The starting design is a 120-residue nanobody, and its target is a DUF3077 domain-containing protein from Pseudomonas, possibly just one domain of it. All structures and binding effects described here are predicted by computer, and none has been measured at the bench.

Target: MKKPTPNPPEQAHSHPLFCVRPDLSTEEALSNASEILENAVVTGHEAAEHMHGLHREQLMTLVQSVEMAQILVEAALAREFPVAGSSI

Starting nanobody: QVQLVESGGGLVQAGGSLRLSCAASGSTLSGYHVGWYRQAPGKQREVVATSSLYRSPTYADSVKGRFTISRDNDKNTVDLQMNNLKPEDTADYYCRAAALGVDGTLLIYWGQGTQVTVSS

In silico complex, binder last:
């Protein structure tokens, strides 16, 4: 048996855009991304509890980068999809 | 820049409750990623709870079901309701607010902390 089938989602017959599943809205995608990033921040802090020195600092630098991304996603959500009642 | 002042700490018996409050001044907390952290003697500072606009708050496993973070934008505060307290919850508790600066750097602001002691 060969693997010539286009079963992998390489196709791409569509434009090469940053797409997720066709039935997932942009707001849902970004909200899910924010949740993933938030959980990564928490997990990173928990892992750092058992580390010291340079290795801990390297992990915390990574965690800070993840938090920066989460803040950007939240800002994009607030701008494009204001929370009803509202952004409060 | 924002200034954060925590309050509500104290001595409480195991099984008891406390409500911590973090009051912000100098800027509104809207647009900040806000959370509560704690540091017990001899340990690294650890996350307790964080708040977001678009999803439920996130909690450390050790406090899930017992602690609740809430934000009040009108009062510019972030509170931590702590129920069923245990001796291992004894720590200095800190409010943290984070935002991105115009140059893309992460700006982090900490309060001075409030002490919570849980006796058995």

Residues are numbered sequentially along each chain, without an antibody numbering scheme. The nanobody lies against a largely helical surface that mixes acidic and hydrophobic side chains. CDR1 sits by the target's Glu38 and Glu67, CDR2 stretches from around Glu38 to Glu74 and the loop beyond, and CDR3 covers the region from Gln64 to Leu72. Framework residues add contacts near the target's His45, Glu49 and Arg56.

Each candidate makes one swap in the current lead, the best design so far, and is compared with it.

## Asparagine at 96

Q: What happens when R96N puts a short, neutral amide in place of an arginine in CDR3?

A: The swap is expected to hurt binding. Arg96 forms a salt bridge with the target's Glu67, whereas the Asn96 candidate cannot be placed on the target with confidence. Asparagine has neither the charge nor the reach of arginine, which probably costs it that pairing.

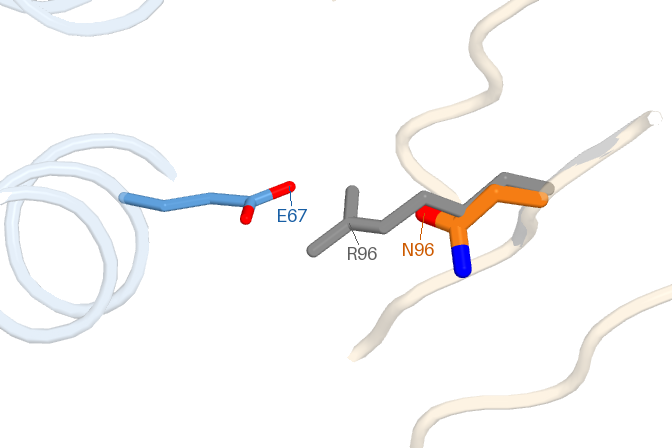
R96N is laid onto the earlier design's pose beside the target's Glu67, with the old side chain gray, the new one orange and target residues blue. The close-ups each come from a single predicted structure, whose polar contacts are dashed; only those that persist from model to model count as bonds in the text.

## Tyrosine at 100

Q: How does L100Y, which brings a hydroxyl-bearing ring into CDR3, compare with the starting design?

A: It too is expected to hurt. Leu100 rests against a hydrophobic patch formed by the target's Met68, Ile71 and Leu72, and with tyrosine no reliable pose emerges. A bulky ring with a polar tip may suit this greasy surface poorly.

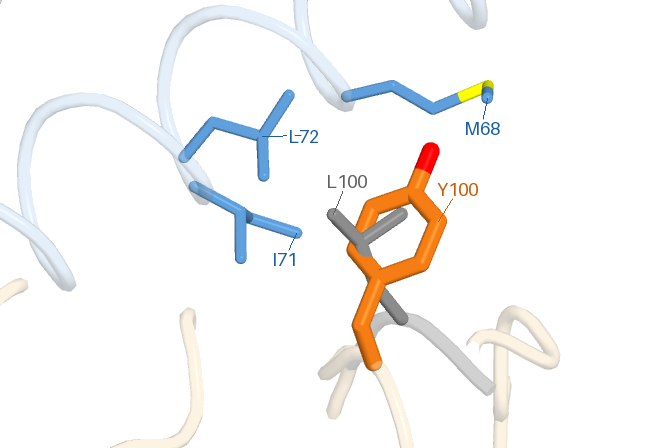
L100Y is overlaid on the earlier design's pose, with the target's Met68, Ile71 and Leu72.

## Valine at 98

Q: What does A98V do by enlarging a small CDR3 side chain?

A: We expect it to hurt binding. Ala98 only grazes the target's Glu67 and Ile71, yet valine leaves the placement of the nanobody uncertain. The branched side chain might crowd the interface or bend the loop, though such light contacts cannot settle the cause.

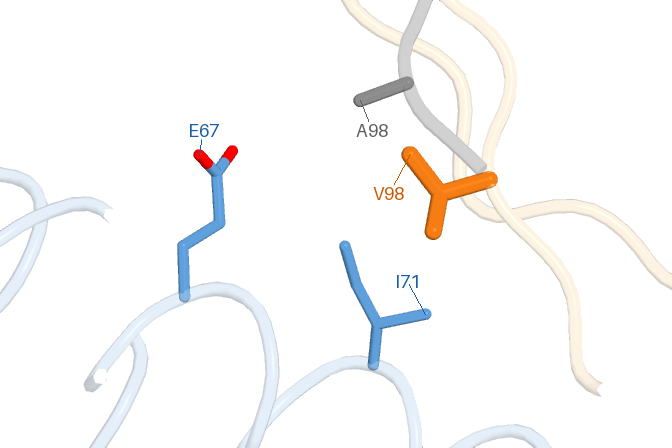
A98V is shown with the target's Glu67 and Ile71.

## Serine at 33

Q: In CDR1, what follows from trading a histidine ring for a small hydroxyl with H33S?

A: This change is expected to hurt. His33 hydrogen-bonds to the target's Glu38 and Glu67 and lies against Ile71, while the serine candidate has no dependable pose. Serine can form hydrogen bonds, but is probably too short to span these glutamates. The starting design remains the current lead.

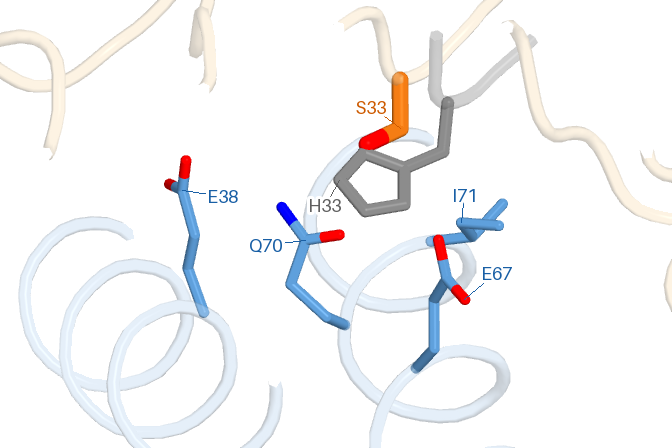
H33S appears among the target's Glu38, Glu67, Gln70 and Ile71.

## Lysine at 33

Q: And what if H33K puts a long, positively charged side chain there?

A: Lysine is expected to help, and this candidate becomes the current lead. Histidine's hydrogen bonds to the target's Glu38 and Glu67 give way to salt bridges, and contact with Ile71 is kept. Histidine is mostly uncharged at neutral pH, so the likely gain is a full positive charge between acidic groups.

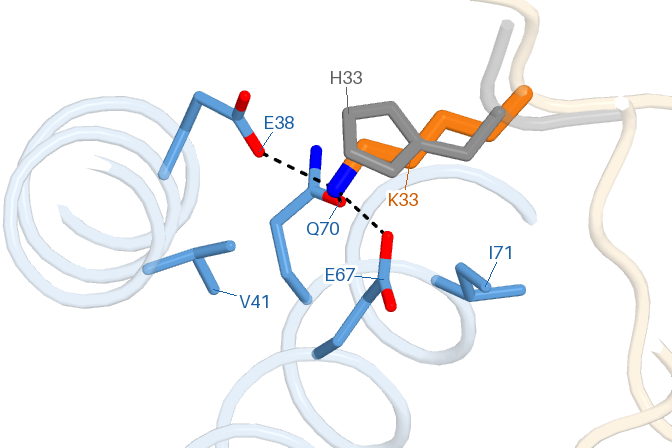
H33K is shown with the target's Glu38, Val41, Glu67, Gln70 and Ile71.

## Phenylalanine at 54

Q: With Lys33 in place, what is the effect of Y54F, which removes a hydroxyl from CDR2?

A: Predicted binding stays about the same, so the swap is not kept. Tyr54 touches the target's Leu77 and Val83, and its backbone hydrogen-bonds to Glu74. Phenylalanine preserves all this and also leans on Glu74 and Ala78. The hydroxyl seems dispensable in this design.

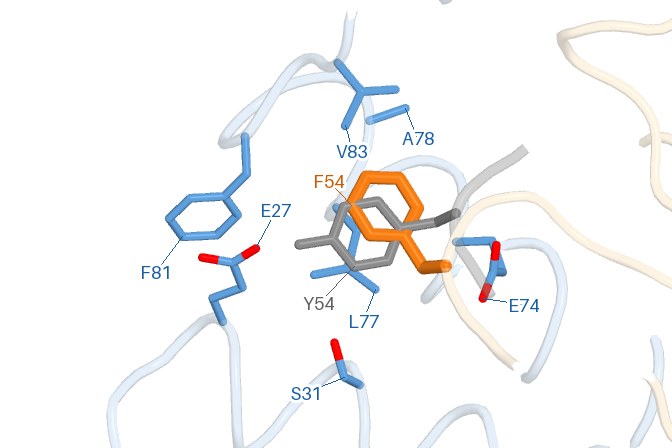
Y54F is drawn with nearby target residues, including Glu27, Glu74, Leu77, Ala78 and Val83.

## Phenylalanine at 59

Q: What about Y59F, the same chemical change farther along CDR2?

A: No real difference is expected, and the current lead stands. Either ring merely brushes the target's Val42, so the hydroxyl appears to have little to do at the interface.

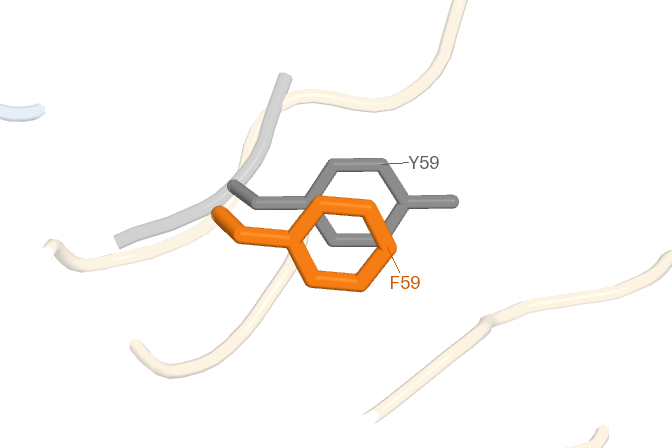
Y59F is shown alone, as no target residue is close enough to be drawn.

## Asparagine at 30

Q: How does S30N, exchanging one small polar residue for another in CDR1, fare?

A: It is expected neither to help nor to hurt, and is set aside. Ser30 has no consistent partner on the target. Asparagine makes faint contact with Ser86 and Ser87 near the end of the target chain, apparently too little to matter.

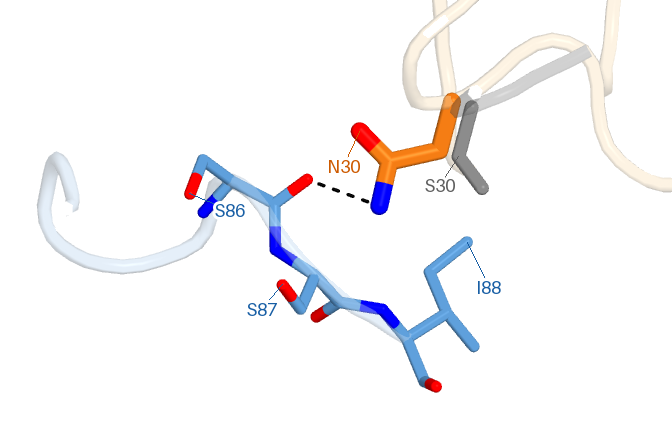
S30N appears beside the target's Ser86, Ser87 and Ile88.

## Isoleucine at 53

Q: What comes of L53I, which moves the branch point of a hydrophobic side chain in CDR2?

A: The prediction is essentially unchanged, and Leu53 stays. Both isomers only skim the target's Glu74 and Val83, which may be why their shape matters little. A new contact between the binder's Arg71 and the target's Ile88 brings no evident benefit.

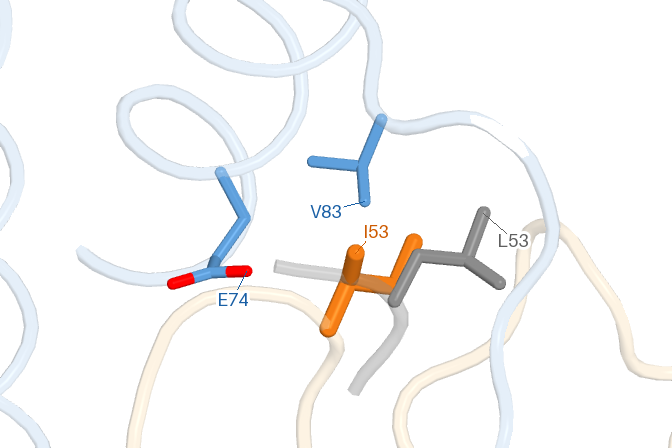
L53I is shown with the target's Glu74 and Val83.

## Phenylalanine at 100

Q: What does L100F, an aromatic ring without a hydroxyl, do in CDR3?

A: Binding is expected to be about level with the current lead, which is retained. Phe100 covers the target's Met68, Ile71 and Leu72 as leucine does, while the binder's Lys33 loses some close contact with the target's Glu67. A ring can therefore fit, hinting that tyrosine's hydroxyl is the trouble. The comparison is imperfect, because the tyrosine candidate has His33 and this one has Lys33.

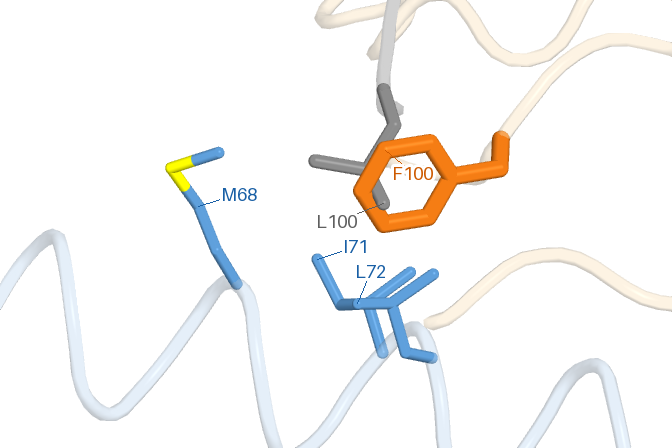
L100F is drawn against the target's Met68, Ile71 and Leu72.

## Valine at 100

Q: What if L100V makes this side chain smaller?

A: The swap is expected to help, giving a new current lead with H33K/L100V. Valine still reaches the target's Met68, Ile71 and Leu72, and the contacts that change lie elsewhere. The binder's Leu53 now nestles against the target's Glu74 and Ala75, with a backbone hydrogen bond to Glu74.

Meanwhile the binder's Lys33, Glu46 and Val47 lose close contact with the target's Glu67, Glu49 and His45, respectively. Perhaps the compact valine lets the nanobody settle differently, drawing CDR2 closer.

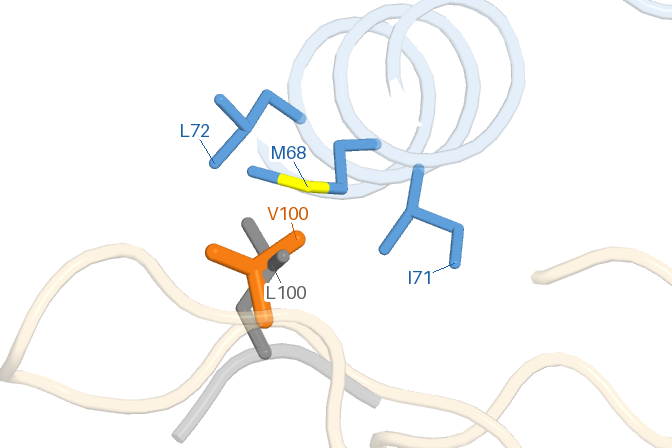
L100V is shown with the target's Met68, Ile71 and Leu72.

## Leucine at 96

Q: In this lead, how does R96L, replacing a charge with a hydrocarbon, turn out?

A: It is expected to hurt and is dropped. Arginine's salt bridge to the target's Glu67 disappears, and leucine finds no lasting contact of its own. The binder's Ser52 gains a hydrogen bond to the target's Gln70, but that apparently cannot make up for the lost charge pair.

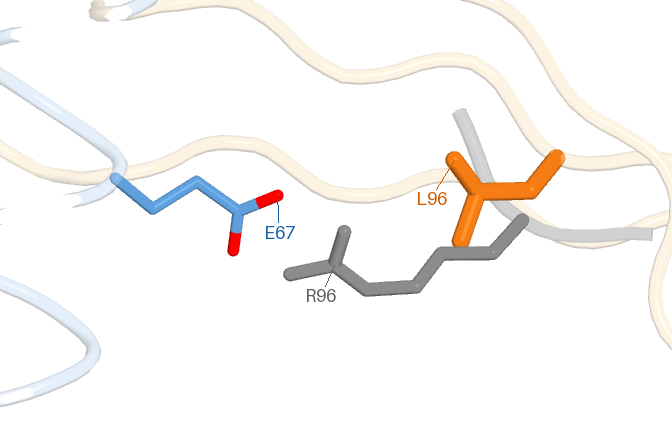
R96L appears next to the target's Glu67.

## Arginine at 33

Q: What happens when K33R exchanges one positive side chain for another?

A: Arginine is expected to hurt, so Lys33 stays. The salt bridges to the target's Glu38 and Glu67 survive, but lysine's hydrogen bond to Gln70 is lost. The binder's Ser52 and Leu53 also sit less snugly against the target's Glu74, and Leu53 leaves Ala75.

There are gains, including hydrogen bonds from the binder's Tyr54 to the target backbone at Leu77 and Phe81, but they do not seem to compensate. Arginine's broader head may fit this space less well and shift CDR2.

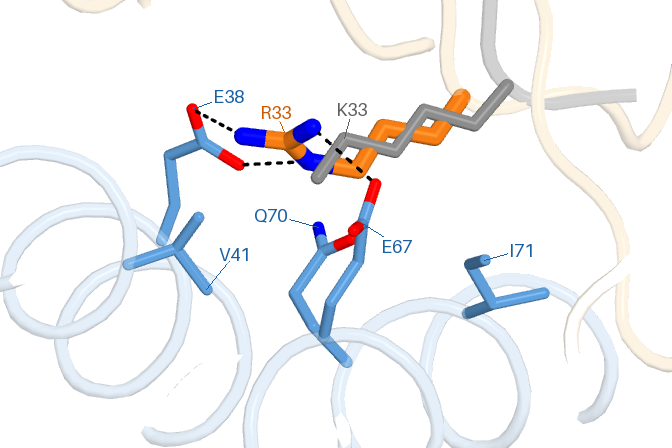
K33R is drawn with the target's Glu38, Val41, Glu67, Gln70 and Ile71.

## Arginine at 100

Q: The target carries many glutamates, so what does V100R do by adding a positive charge to CDR3?

A: This swap is expected to hurt badly and is discarded. Valine's contacts with the target's Met68, Ile71 and Leu72 give way to a complex with no trustworthy pose. Those neighbors are nonpolar, and pressing a charge against them probably strips away its water without supplying a partner.

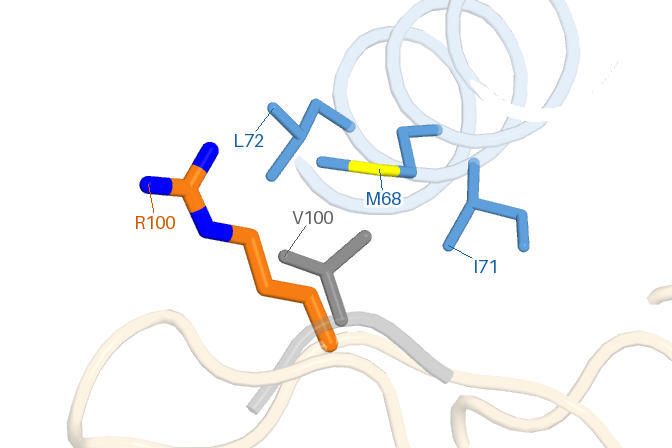
V100R is superimposed on the earlier design's pose, with the target's Met68, Ile71 and Leu72.

## Arginine at 54

Q: What if Y54R places the positive charge in CDR2?

A: Here arginine is expected to help, and it is carried forward into the current lead. In the preceding lead, Tyr54 hydrogen-bonds to the target's Glu27 and touches Leu77 and Ala84. Arginine forms a salt bridge with Glu27, lies along Leu77, Ala78 and Val83, and hydrogen-bonds to the backbone of Phe81. The binder's backbone hydrogen bond to the target's Glu74 persists.

Elsewhere, the binder's Ser52 gains a hydrogen bond to the target's Gln70, and its Arg55 loses contact with the target's Glu35. Since phenylalanine at 54 makes no difference, the benefit plausibly comes from a charged tip that finds partners while the long stem covers nonpolar surface.

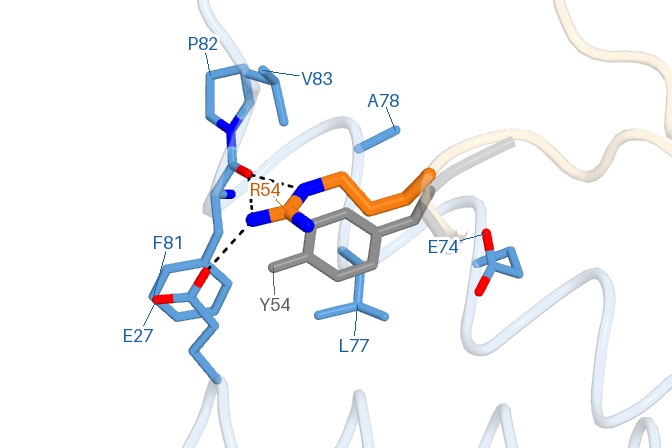
Y54R is shown with nearby target residues, including Glu27, Glu74, Leu77, Ala78, Phe81 and Val83.

## Tyrosine at 96

Q: How does R96Y, offering a long but neutral hydrogen-bond donor, compare with the current lead?

A: We expect it to hurt, and Arg96 is kept. Tyrosine reaches the target's Glu67, but with a hydrogen bond in place of the salt bridge. New framework contacts, from the binder's Tyr37 to the target's His45 and from its Gln44 to the target's Arg56, do not rescue it. Together with asparagine and leucine, this suggests that the charge itself matters.

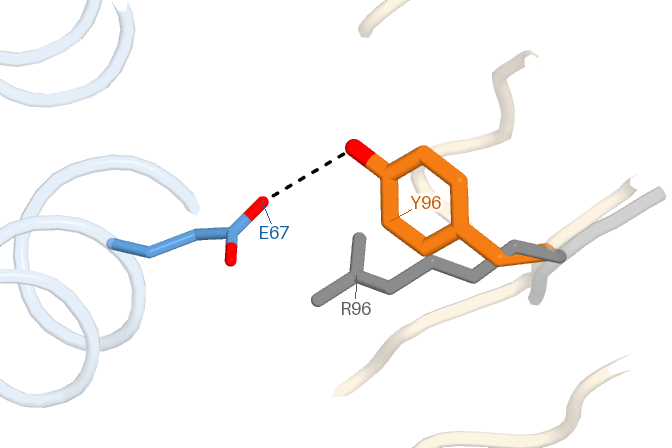
R96Y appears beside the target's Glu67.

## The resulting design

The best design overall carries H33K/Y54R/L100V. It is predicted to bind far better than the starting nanobody, although its modelled interface is only moderately confident.

Final nanobody: QVQLVESGGGLVQAGGSLRLSCAASGSTLSGYKVGWYRQAPGKQREVVATSSLRRSPTYADSVKGRFTISRDNDKNTVDLQMNNLKPEDTADYYCRAAAVGVDGTLLIYWGQGTQVTVSS

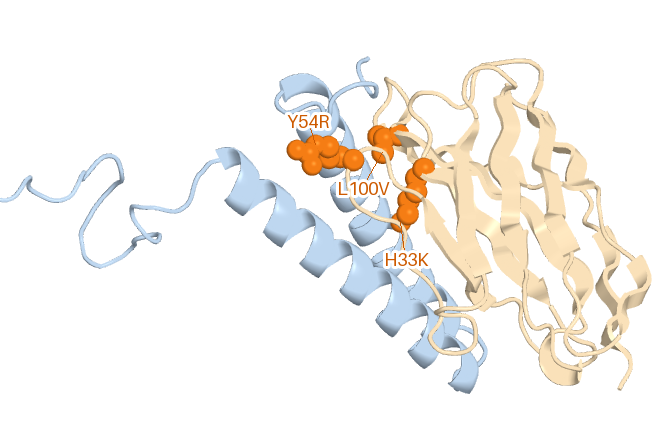
The whole final complex shows the target in pale blue and the binder in pale orange, with the side chains that differ from the start as orange spheres.

## What this target wants

The predictions favor positive charges placed where target glutamates can meet them. On the binder, that means lysine at 33 for Glu38 and Glu67, arginine at 96 for Glu67, and arginine at 54 for Glu27. They also favor a compact hydrophobic residue at 100, with valine the best tried, against the target's Met68, Ile71 and Leu72.

Around these positions, the binder's Thr50 and Thr58 hydrogen-bond to the target's Glu38, the CDR2 backbone holds the target's Glu74, and the binder's Leu106 rests on the target's Gln64 and Met68. Conservative swaps at binder positions 30, 53 and 59 make little predicted difference.

The predictions argue against neutral residues at 96, serine or arginine in place of lysine at 33, and enlarging Ala98 to valine. They also disfavor a polar tip at 100, most strongly a charged arginine on the target's hydrophobic patch.